Fitting a nanobody to a dinitrogenase cofactor biosynthesis domain

The surface this nanobody covers is made of a short, charged loop, neighbouring beta strands with several hydrophobic side chains, and the beginning of a helix. It belongs to a dinitrogenase iron-molybdenum cofactor biosynthesis domain-containing protein from Amphritea. Every structure and binding outcome here comes from computation rather than experiment.

Target sequence: MKIAVASRDGVTVAEHVGKCKNWIVFQVDTTGASPLAEPHLKMLELITLPKALVFHHYKNDAPHPLASCVALIGASAGEGFVSKTALLGIEAVMTDESDPAQAVRDYLNHQALPIESHLLGDLNTNDGGFFSSEH

Starting nanobody: QVQLVESGGGSVQAGGSLRLSCAASGYTSSIIGMAWFRQAPGKGDERVAVISEVFDYINYADSVKGRFTISQDNAKNTVYLQMNSLKPEDTALYYCASRVFDPGDDGNLNWGQGTQVTVSS

Folding the sequences together gives this model.
């Protein structure tokens, strides 16, 4: 599977990823045959997005070079980035990690508990009720 | 194995200048980017300056802007940090990091050991 990290400098994870044109794409080999094995991570490619395909400008009206990725990682993003990636079926991931490769590994560790994507699709919780937790 | 070797550190008086070098070796493709970091006593790491010719990007920390200049010599696979108008608060261990793009590489950052800069008032 492919995971990309925004990086303006090629060294650290970028902030304001919706305005970032430069991305490092990682190939990740995850095997179901060996759940104890560490995932193999490889840099696959470097992508510089054309201006129209920078997410700040992107209108979801054309193929996107990052559309094959399962996740896009950055240090911060606006709601426009989150909604545009969701329309592509891509998870938007924010990290405090400054190293792109480590940010991918941190994401993979959290995939052992992929709560938020599943729960966001299920709004069938108690409506209008509240729970007291003052104990 | 990628190796980064820093040099050019030392002691200078406030207002002086130093030039740091970070020489990279042990790779077969290209450097994506190189950055200078510094660690002062009792502080976290600060990214001081960064250069990426692949991404056409240079940036500086606000604290050094206008005083420090990063440059790259591709013939020598070396990145320089020219430090002018040095202040006592620039005293730190300076170290470089790089990311290279080699086939099959895991994409980890490569770190140097660092070179000490001491600025006396």
């Amino acid at each position: 599977m492919k995971i990309a990290v925004a990086s303006r400098d090629g060294v650290t994870v970028a902030e304001h990823v919706g305005k970032c044109k430069n991305w490092i794409v990682f190939q990740v080999d995850t095997t179901g045959a060996s759940p104890l094995a560490e995932p193999h991570l490889k840099m696959l490619e470097l992508i510089t997005l054309p201006k129209a395909l920078v997410f700040h400008h992107y209108k979801n009206d054309a193929p996107h070079p990052l559309a094959s990725c399962v996740a896009l990682i950055g240090a911060s993003a606006g709601e426009g980035f989150v909604s545009k990636t969701a329309l592509l079926g891509i998870e938007a991931v924010m990290t405090d990690e400054s190293d792109p490769a480590q940010a991918v590994r941190d994401y993979l560790n959290h995939q052992a508990l992929p709560i938020e994507s599943h729960l966001l699709g299920d709004l069938n919780t108690n409506d209008g009720g509240f729970f007291s937790s003052e104990h | 194995q990628v190796q980064l070797v820093e040099s050019g550190g030392g002691s200078v008086q406030a207002g002086g200048s130093l030039r740091l070098s970070c020489a990279a070796s042990g790779y077969t493709s290209s450097i994506i980017g190189m950055a200078w970091f510094r660690q002062a006593p009792g502080k976290g790491d600060e990214r001081v300056a960064v250069i990426s010719e692949v991404f056409d990007y240079i940036n500086y920390a606000d604290s050094v802007k206008g005083r420090f200049t990063i440059s790259q010599d591709n013939a020598k696979n070396t990145v320089y940090l020219q430090m002018n108008s040095l202040k006592p608060e620039d005293t730190a261990l300076y170290y470089c990091a790089s990311r290279v793009f080699d086939p099959g590489d895991d994409g980890n950052l490569n770190w140097g050991q660092g070179t000490q800069v001491t600025v006396s008032s």

Numbering runs sequentially along each chain, without an antibody scheme. At the start, the binder's CDR1 and CDR2 loops cover the target loop from Arg8 to Val11 and reach target Leu46, while framework Arg47 pairs with target Asp9. CDR3 lies along target Met43 to Glu45, and its Arg99 forms a salt bridge with the target's Asp99. Each round makes replacements in the best design so far, called the reference, and only improvements carry forward.

Round 1 tries I32F/S52R/Y57Q, which in this model appears to leave the binder far worse at binding. In the reference, binder Ile32 rests against target Gly10, Met43 and Leu46, while binder Ser52 and Tyr57 both meet target Asp9. Larger side chains at 32 and 52 may crowd these spots, but the variant cannot be placed reliably, so the cause stays open.

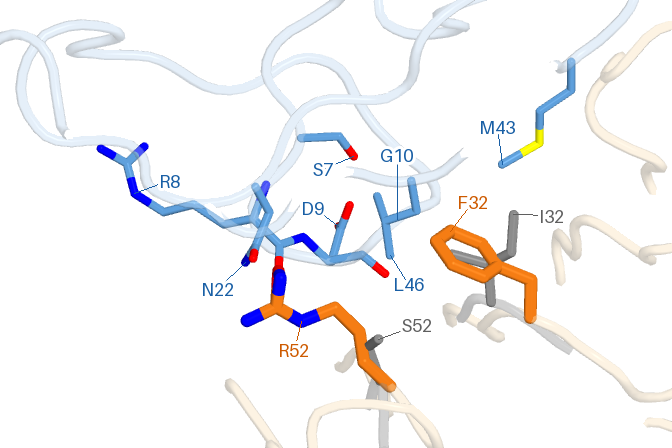
I32F and S52R near target Asp9, Gly10, Met43 and Leu46, with old side chains gray, new ones orange and target residues blue. Only one of the repeated predictions is pictured each time, with dashes for its possible hydrogen bonds; a bond that most other predictions lack is treated as absent in the text.

Here's what I51E/F55N/R99T is predicted to do in round 2: it lowers affinity sharply. Binder Ile51 only grazes the target, but Phe55 covers target Arg8, Gly10, Asn22 and Leu46, and binder Arg99 adds hydrogen bonds with the target loop's backbone to its salt bridge. No dependable arrangement emerges for the variant. Short polar side chains probably cannot replace the ring's surface or arginine's reach and charge.

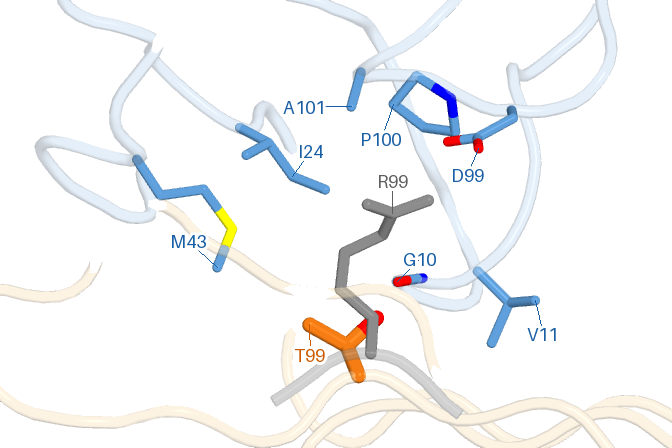
R99T, overlaid on the earlier design's pose, near target Gly10, Val11, Met43 and Asp99.

For round 3, consider I32V/Y57L, which tends to worsen predicted binding. Binder Val32 keeps target Gly10 and Leu46 but loses Met43. Binder Leu57 meets target Arg8 and Asp9 just as tyrosine does, though without a flat ring or hydroxyl. Nearby contacts also rearrange, and this round alone cannot separate the two replacements.

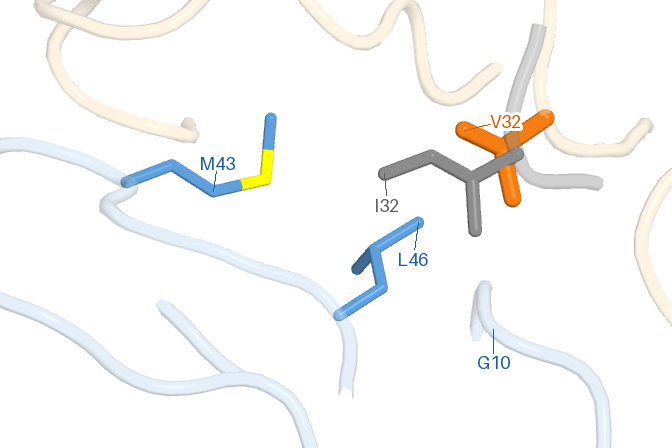
I32V beside target Gly10, Met43 and Leu46.

In round 4, F55I/V100T/G104N appears to leave the modelled binder far worse at binding. Binder Val100 and Gly104 hardly reach the target, so suspicion falls on losing the well-packed ring of Phe55. That is only an inference, since the replacements come together and yield no trustworthy complex.

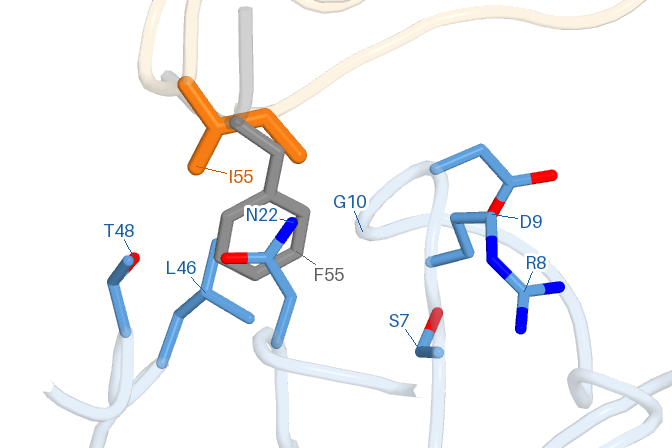
F55I among target Arg8, Gly10, Asn22 and Leu46.

Here's what I32V alone does in round 5: it raises predicted affinity. Valine is one carbon smaller than isoleucine and again keeps target Gly10 and Leu46 while releasing Met43. It may sit more comfortably there, although the contacts show only losses and do not explain the gain. This design becomes the reference, and the comparison points to Y57L as the liability in round 3.

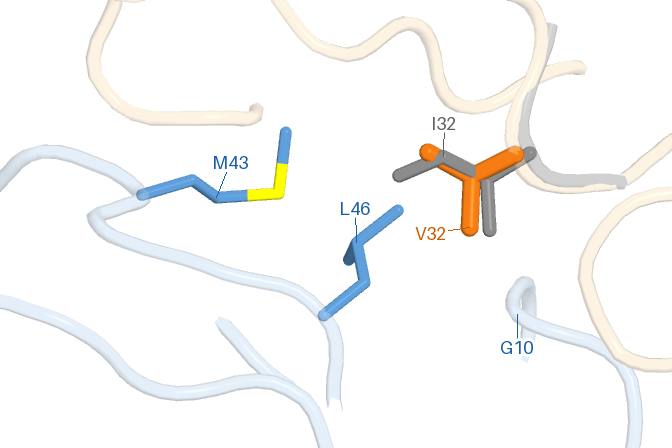
I32V with target Gly10, Met43 and Leu46.

Consider R99K in round 6, which tends to worsen computed binding. The binder's lysine keeps the salt bridge to target Asp99 and still lies against Gly10, Met43 and Pro100, but the hydrogen bonds to the backbone of target Gly10 and Val11 disappear. Positive charge alone seems insufficient, perhaps because arginine's broad, flat tip can serve several partners at once. Arginine stays.

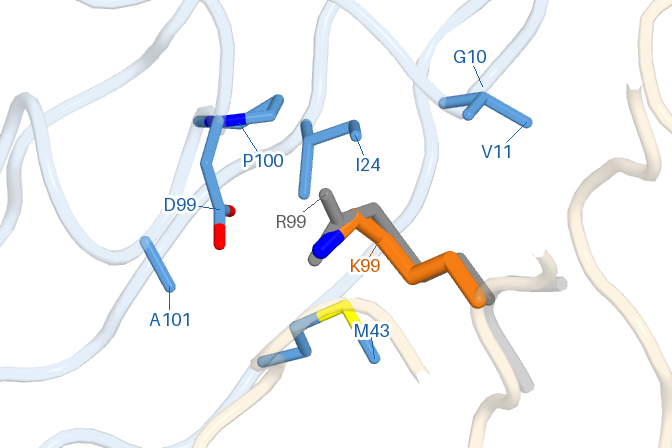
R99K among target Gly10, Val11, Ile24, Met43 and Asp99.

Round 7 brings M34L/F101M/L109Y, and in this model the binder appears far worse at binding. In the reference, binder Phe101 lies on target Met43 and Leu44, binder Leu109 meets target Val11 and Asp99, and binder Met34 is marginal. Reshaping two packing side chains could spoil the fit, but the variant's placement is too uncertain to tell.

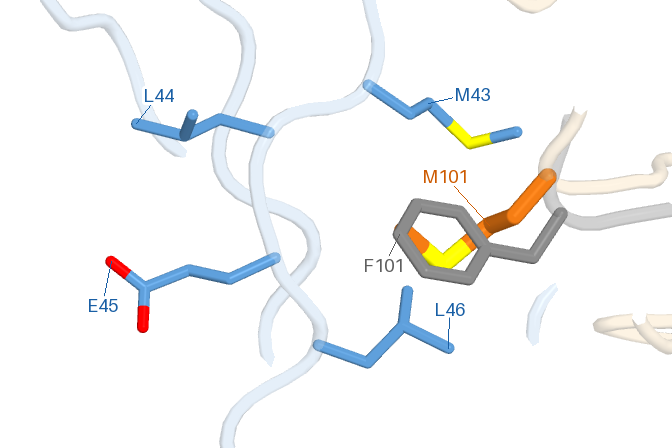
F101M along target Met43, Leu44, Glu45 and Leu46.

Here's what V32I/G33A/V100T does in round 8: it greatly lowers expected affinity. The binder's restored Ile32 trades target Gly10 for Met43, and its new Ala33 takes up Gly10. Binder Ser52 loses target Asp9, while binder position 100 remains peripheral. Undoing round 5 probably costs something, and the added methyl at 33 may nudge the target loop out of register.

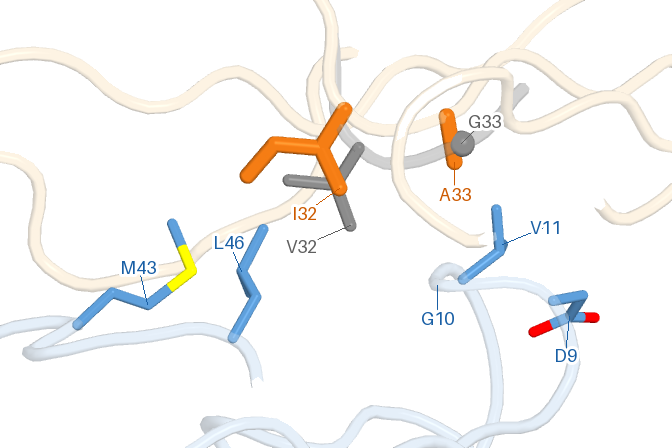
V32I and G33A near target Asp9, Gly10, Val11, Met43 and Leu46.

For round 9, consider G104I/D106V, which tends to improve predicted binding. Binder Asp106, paired with target Arg105 at the start, only skims the surface in the reference. Valine instead nestles against target Phe26, Leu41, Lys42 and Met43, with a backbone-to-backbone hydrogen bond to Leu41. Binder Ile104 makes a backbone hydrogen bond to target His40, where glycine has no steady contact, and binder Asp102 pairs backbones with target Met43.

A likely reading is that this largely hydrophobic patch suits valine better than a charged group, letting CDR3 settle along the target strand. Neither replacement is tested alone, and both enter the reference.

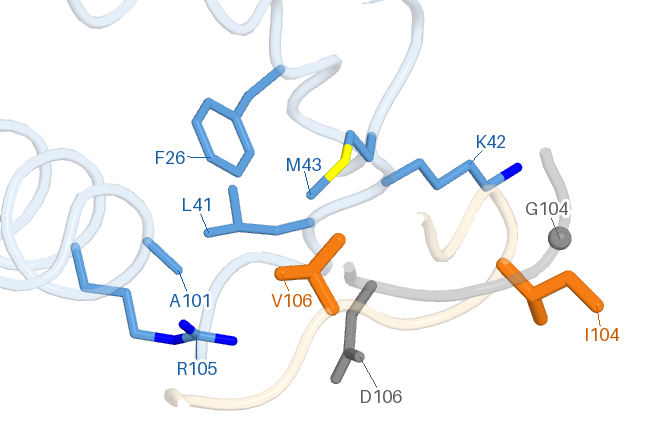
D106V and G104I near target Phe26, Leu41, Lys42, Met43 and Arg105.

In round 10, M34N/V50A/N108P appears to leave the modelled binder better at binding. Binder Ala50 keeps valine's contact with target Asp9, binder positions 34 and 108 stay at the fringe, and binder Arg47 loses a hydrogen bond to target Thr12. These contacts do not account for the improvement, though proline might stiffen CDR3 helpfully. All three carry forward.

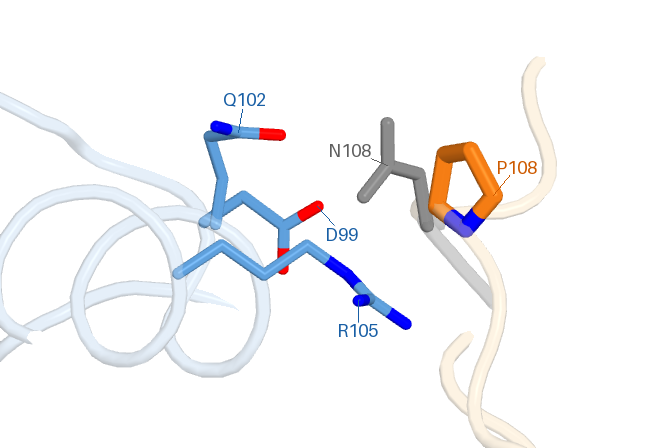
N108P near target Asp99, Gln102 and Arg105.

Here's what D102W/I104Q/L109K is computed to do in round 11: it lowers affinity steeply. Binder Trp102 loses the backbone pairing with target Met43. Binder Lys109 still touches target Asp99, but forms no salt bridge and gives up both the hydrogen bond there and the packing against target Val11. Binder position 104 is by now peripheral with either side chain, so the other two are likelier causes.

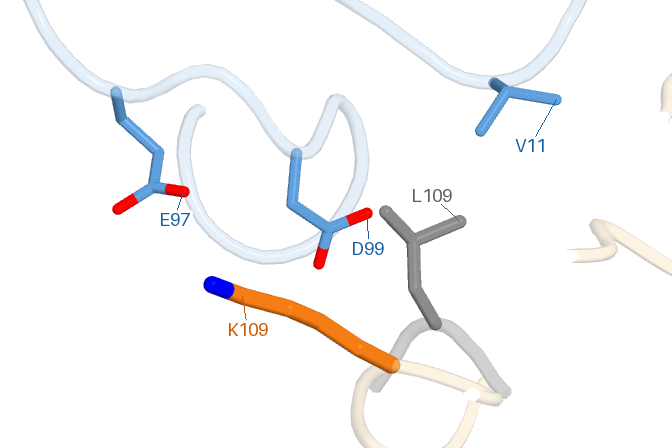
L109K near target Val11, Glu97 and Asp99.

Consider F101Y/V106L/P108L in round 12, which tends to make predicted binding much worse. Binder Tyr101 keeps target Met43 but loses Glu45 and Leu46. Binder Leu106 touches only target Leu41, without valine's backbone hydrogen bonds, and binder position 108 loses its faint contact with target Asp99. Each side chain grows yet touches less, suggesting that shape matters along this strand as well as hydrophobicity.

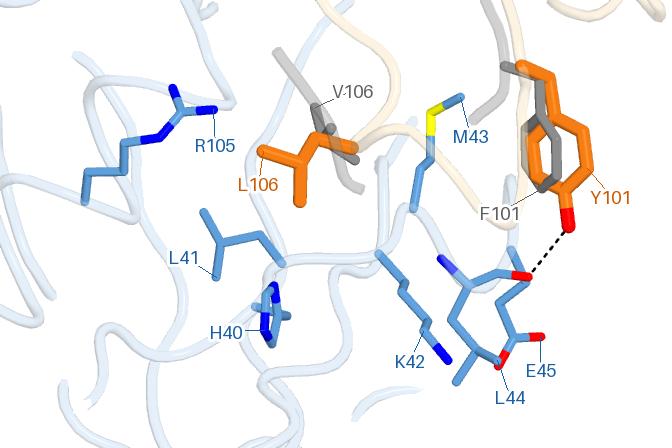
V106L and F101Y along target His40 to Glu45, with Arg105.

Round 13 tries Y57L/P103M, which in this model appears to leave the binder worse at binding. Binder Leu57 trades target Arg8 for Leu46, and binder Met103 loses proline's light touch on the strand. The whole nanobody shifts, and its Val32 and Ala35 lose their packing. Together with round 3, this suggests that tyrosine helps seat CDR2 on the target loop.

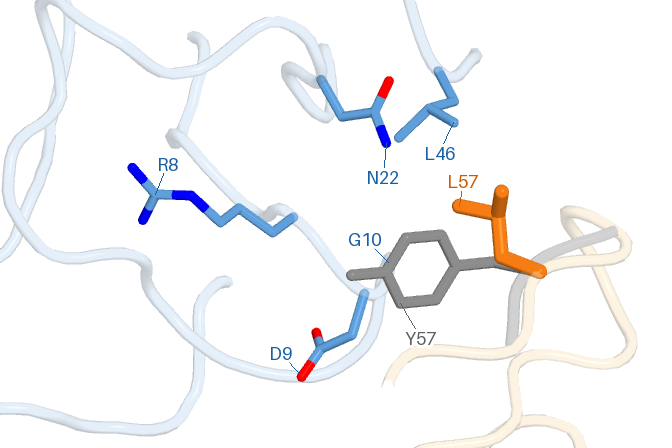
Y57L, with the old binder overlaid on the new pose, near target Arg8, Asp9 and Leu46.

Here's what L109Y does in round 14: it lowers predicted affinity. Like leucine, the binder's tyrosine touches target Val11 and Asp99 and keeps the backbone hydrogen bond to Asp99. The contacts offer no explanation, although a large, rigid ring may fit less comfortably.

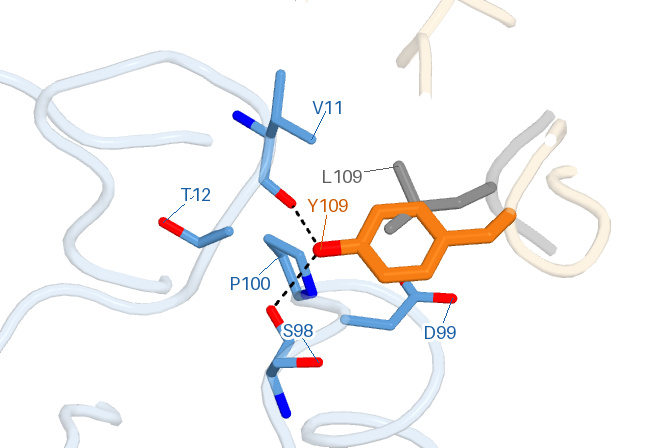
L109Y among target Val11, Thr12, Ser98 and Asp99.

For round 15, consider A35F, which tends to worsen modelled binding severely. Both side chains touch target Val11, so the ring gains no new partner, while binder Ala50 loses target Asp9. There is probably little room here for more than a methyl group.

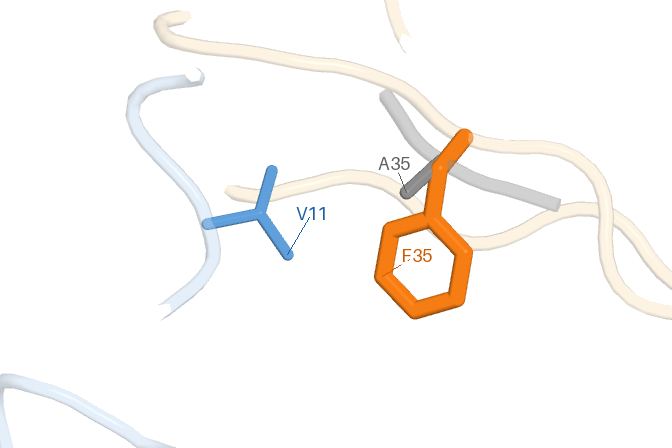
A35F beside target Val11.

The best design is the reference from round 10, carrying I32V/M34N/V50A/G104I/D106V/N108P. It is predicted to bind far better than the starting nanobody, with a confidently modelled interface.

Final sequence: QVQLVESGGGSVQAGGSLRLSCAASGYTSSIVGNAWFRQAPGKGDERVAAISEVFDYINYADSVKGRFTISQDNAKNTVYLQMNSLKPEDTALYYCASRVFDPIDVGPLNWGQGTQVTVSS

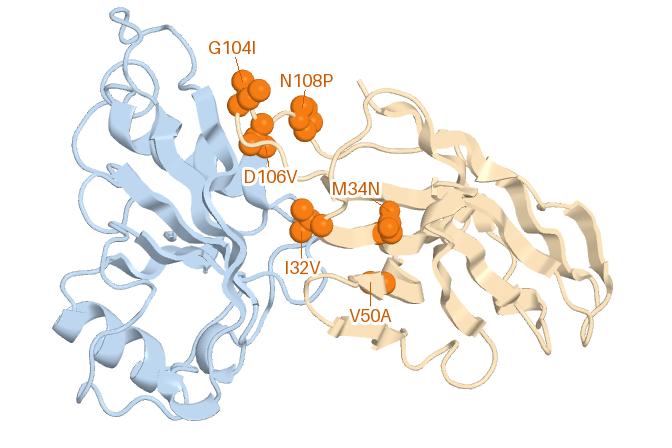
The whole final complex, with the target pale blue, the binder pale orange and side chains that differ from the start as orange spheres.

The predictions favor a binder that holds both the target's Arg8 to Val11 loop and its His40 to Leu46 strand. Against the loop, they prefer small binder residues (Val32, Gly33, Ala35, Ala50 and Ser52) flanked by the aromatic Phe55 and Tyr57. Binder Arg47 and Arg99 answer target Asp9 and Asp99, and binder Leu109 covers target Val11. Along the strand, they favor hydrophobic packing from binder Phe101 and a compact Val106, with backbone pairing from positions 102 and 106.

The clearest things to avoid, each isolated by a single replacement, are phenylalanine at binder position 35, lysine at 99, tyrosine at 109 and isoleucine in place of valine at 32. Combined replacements also argue, less directly, against removing the rings at 55 and 57 or enlarging the CDR3 side chains that lie along the strand.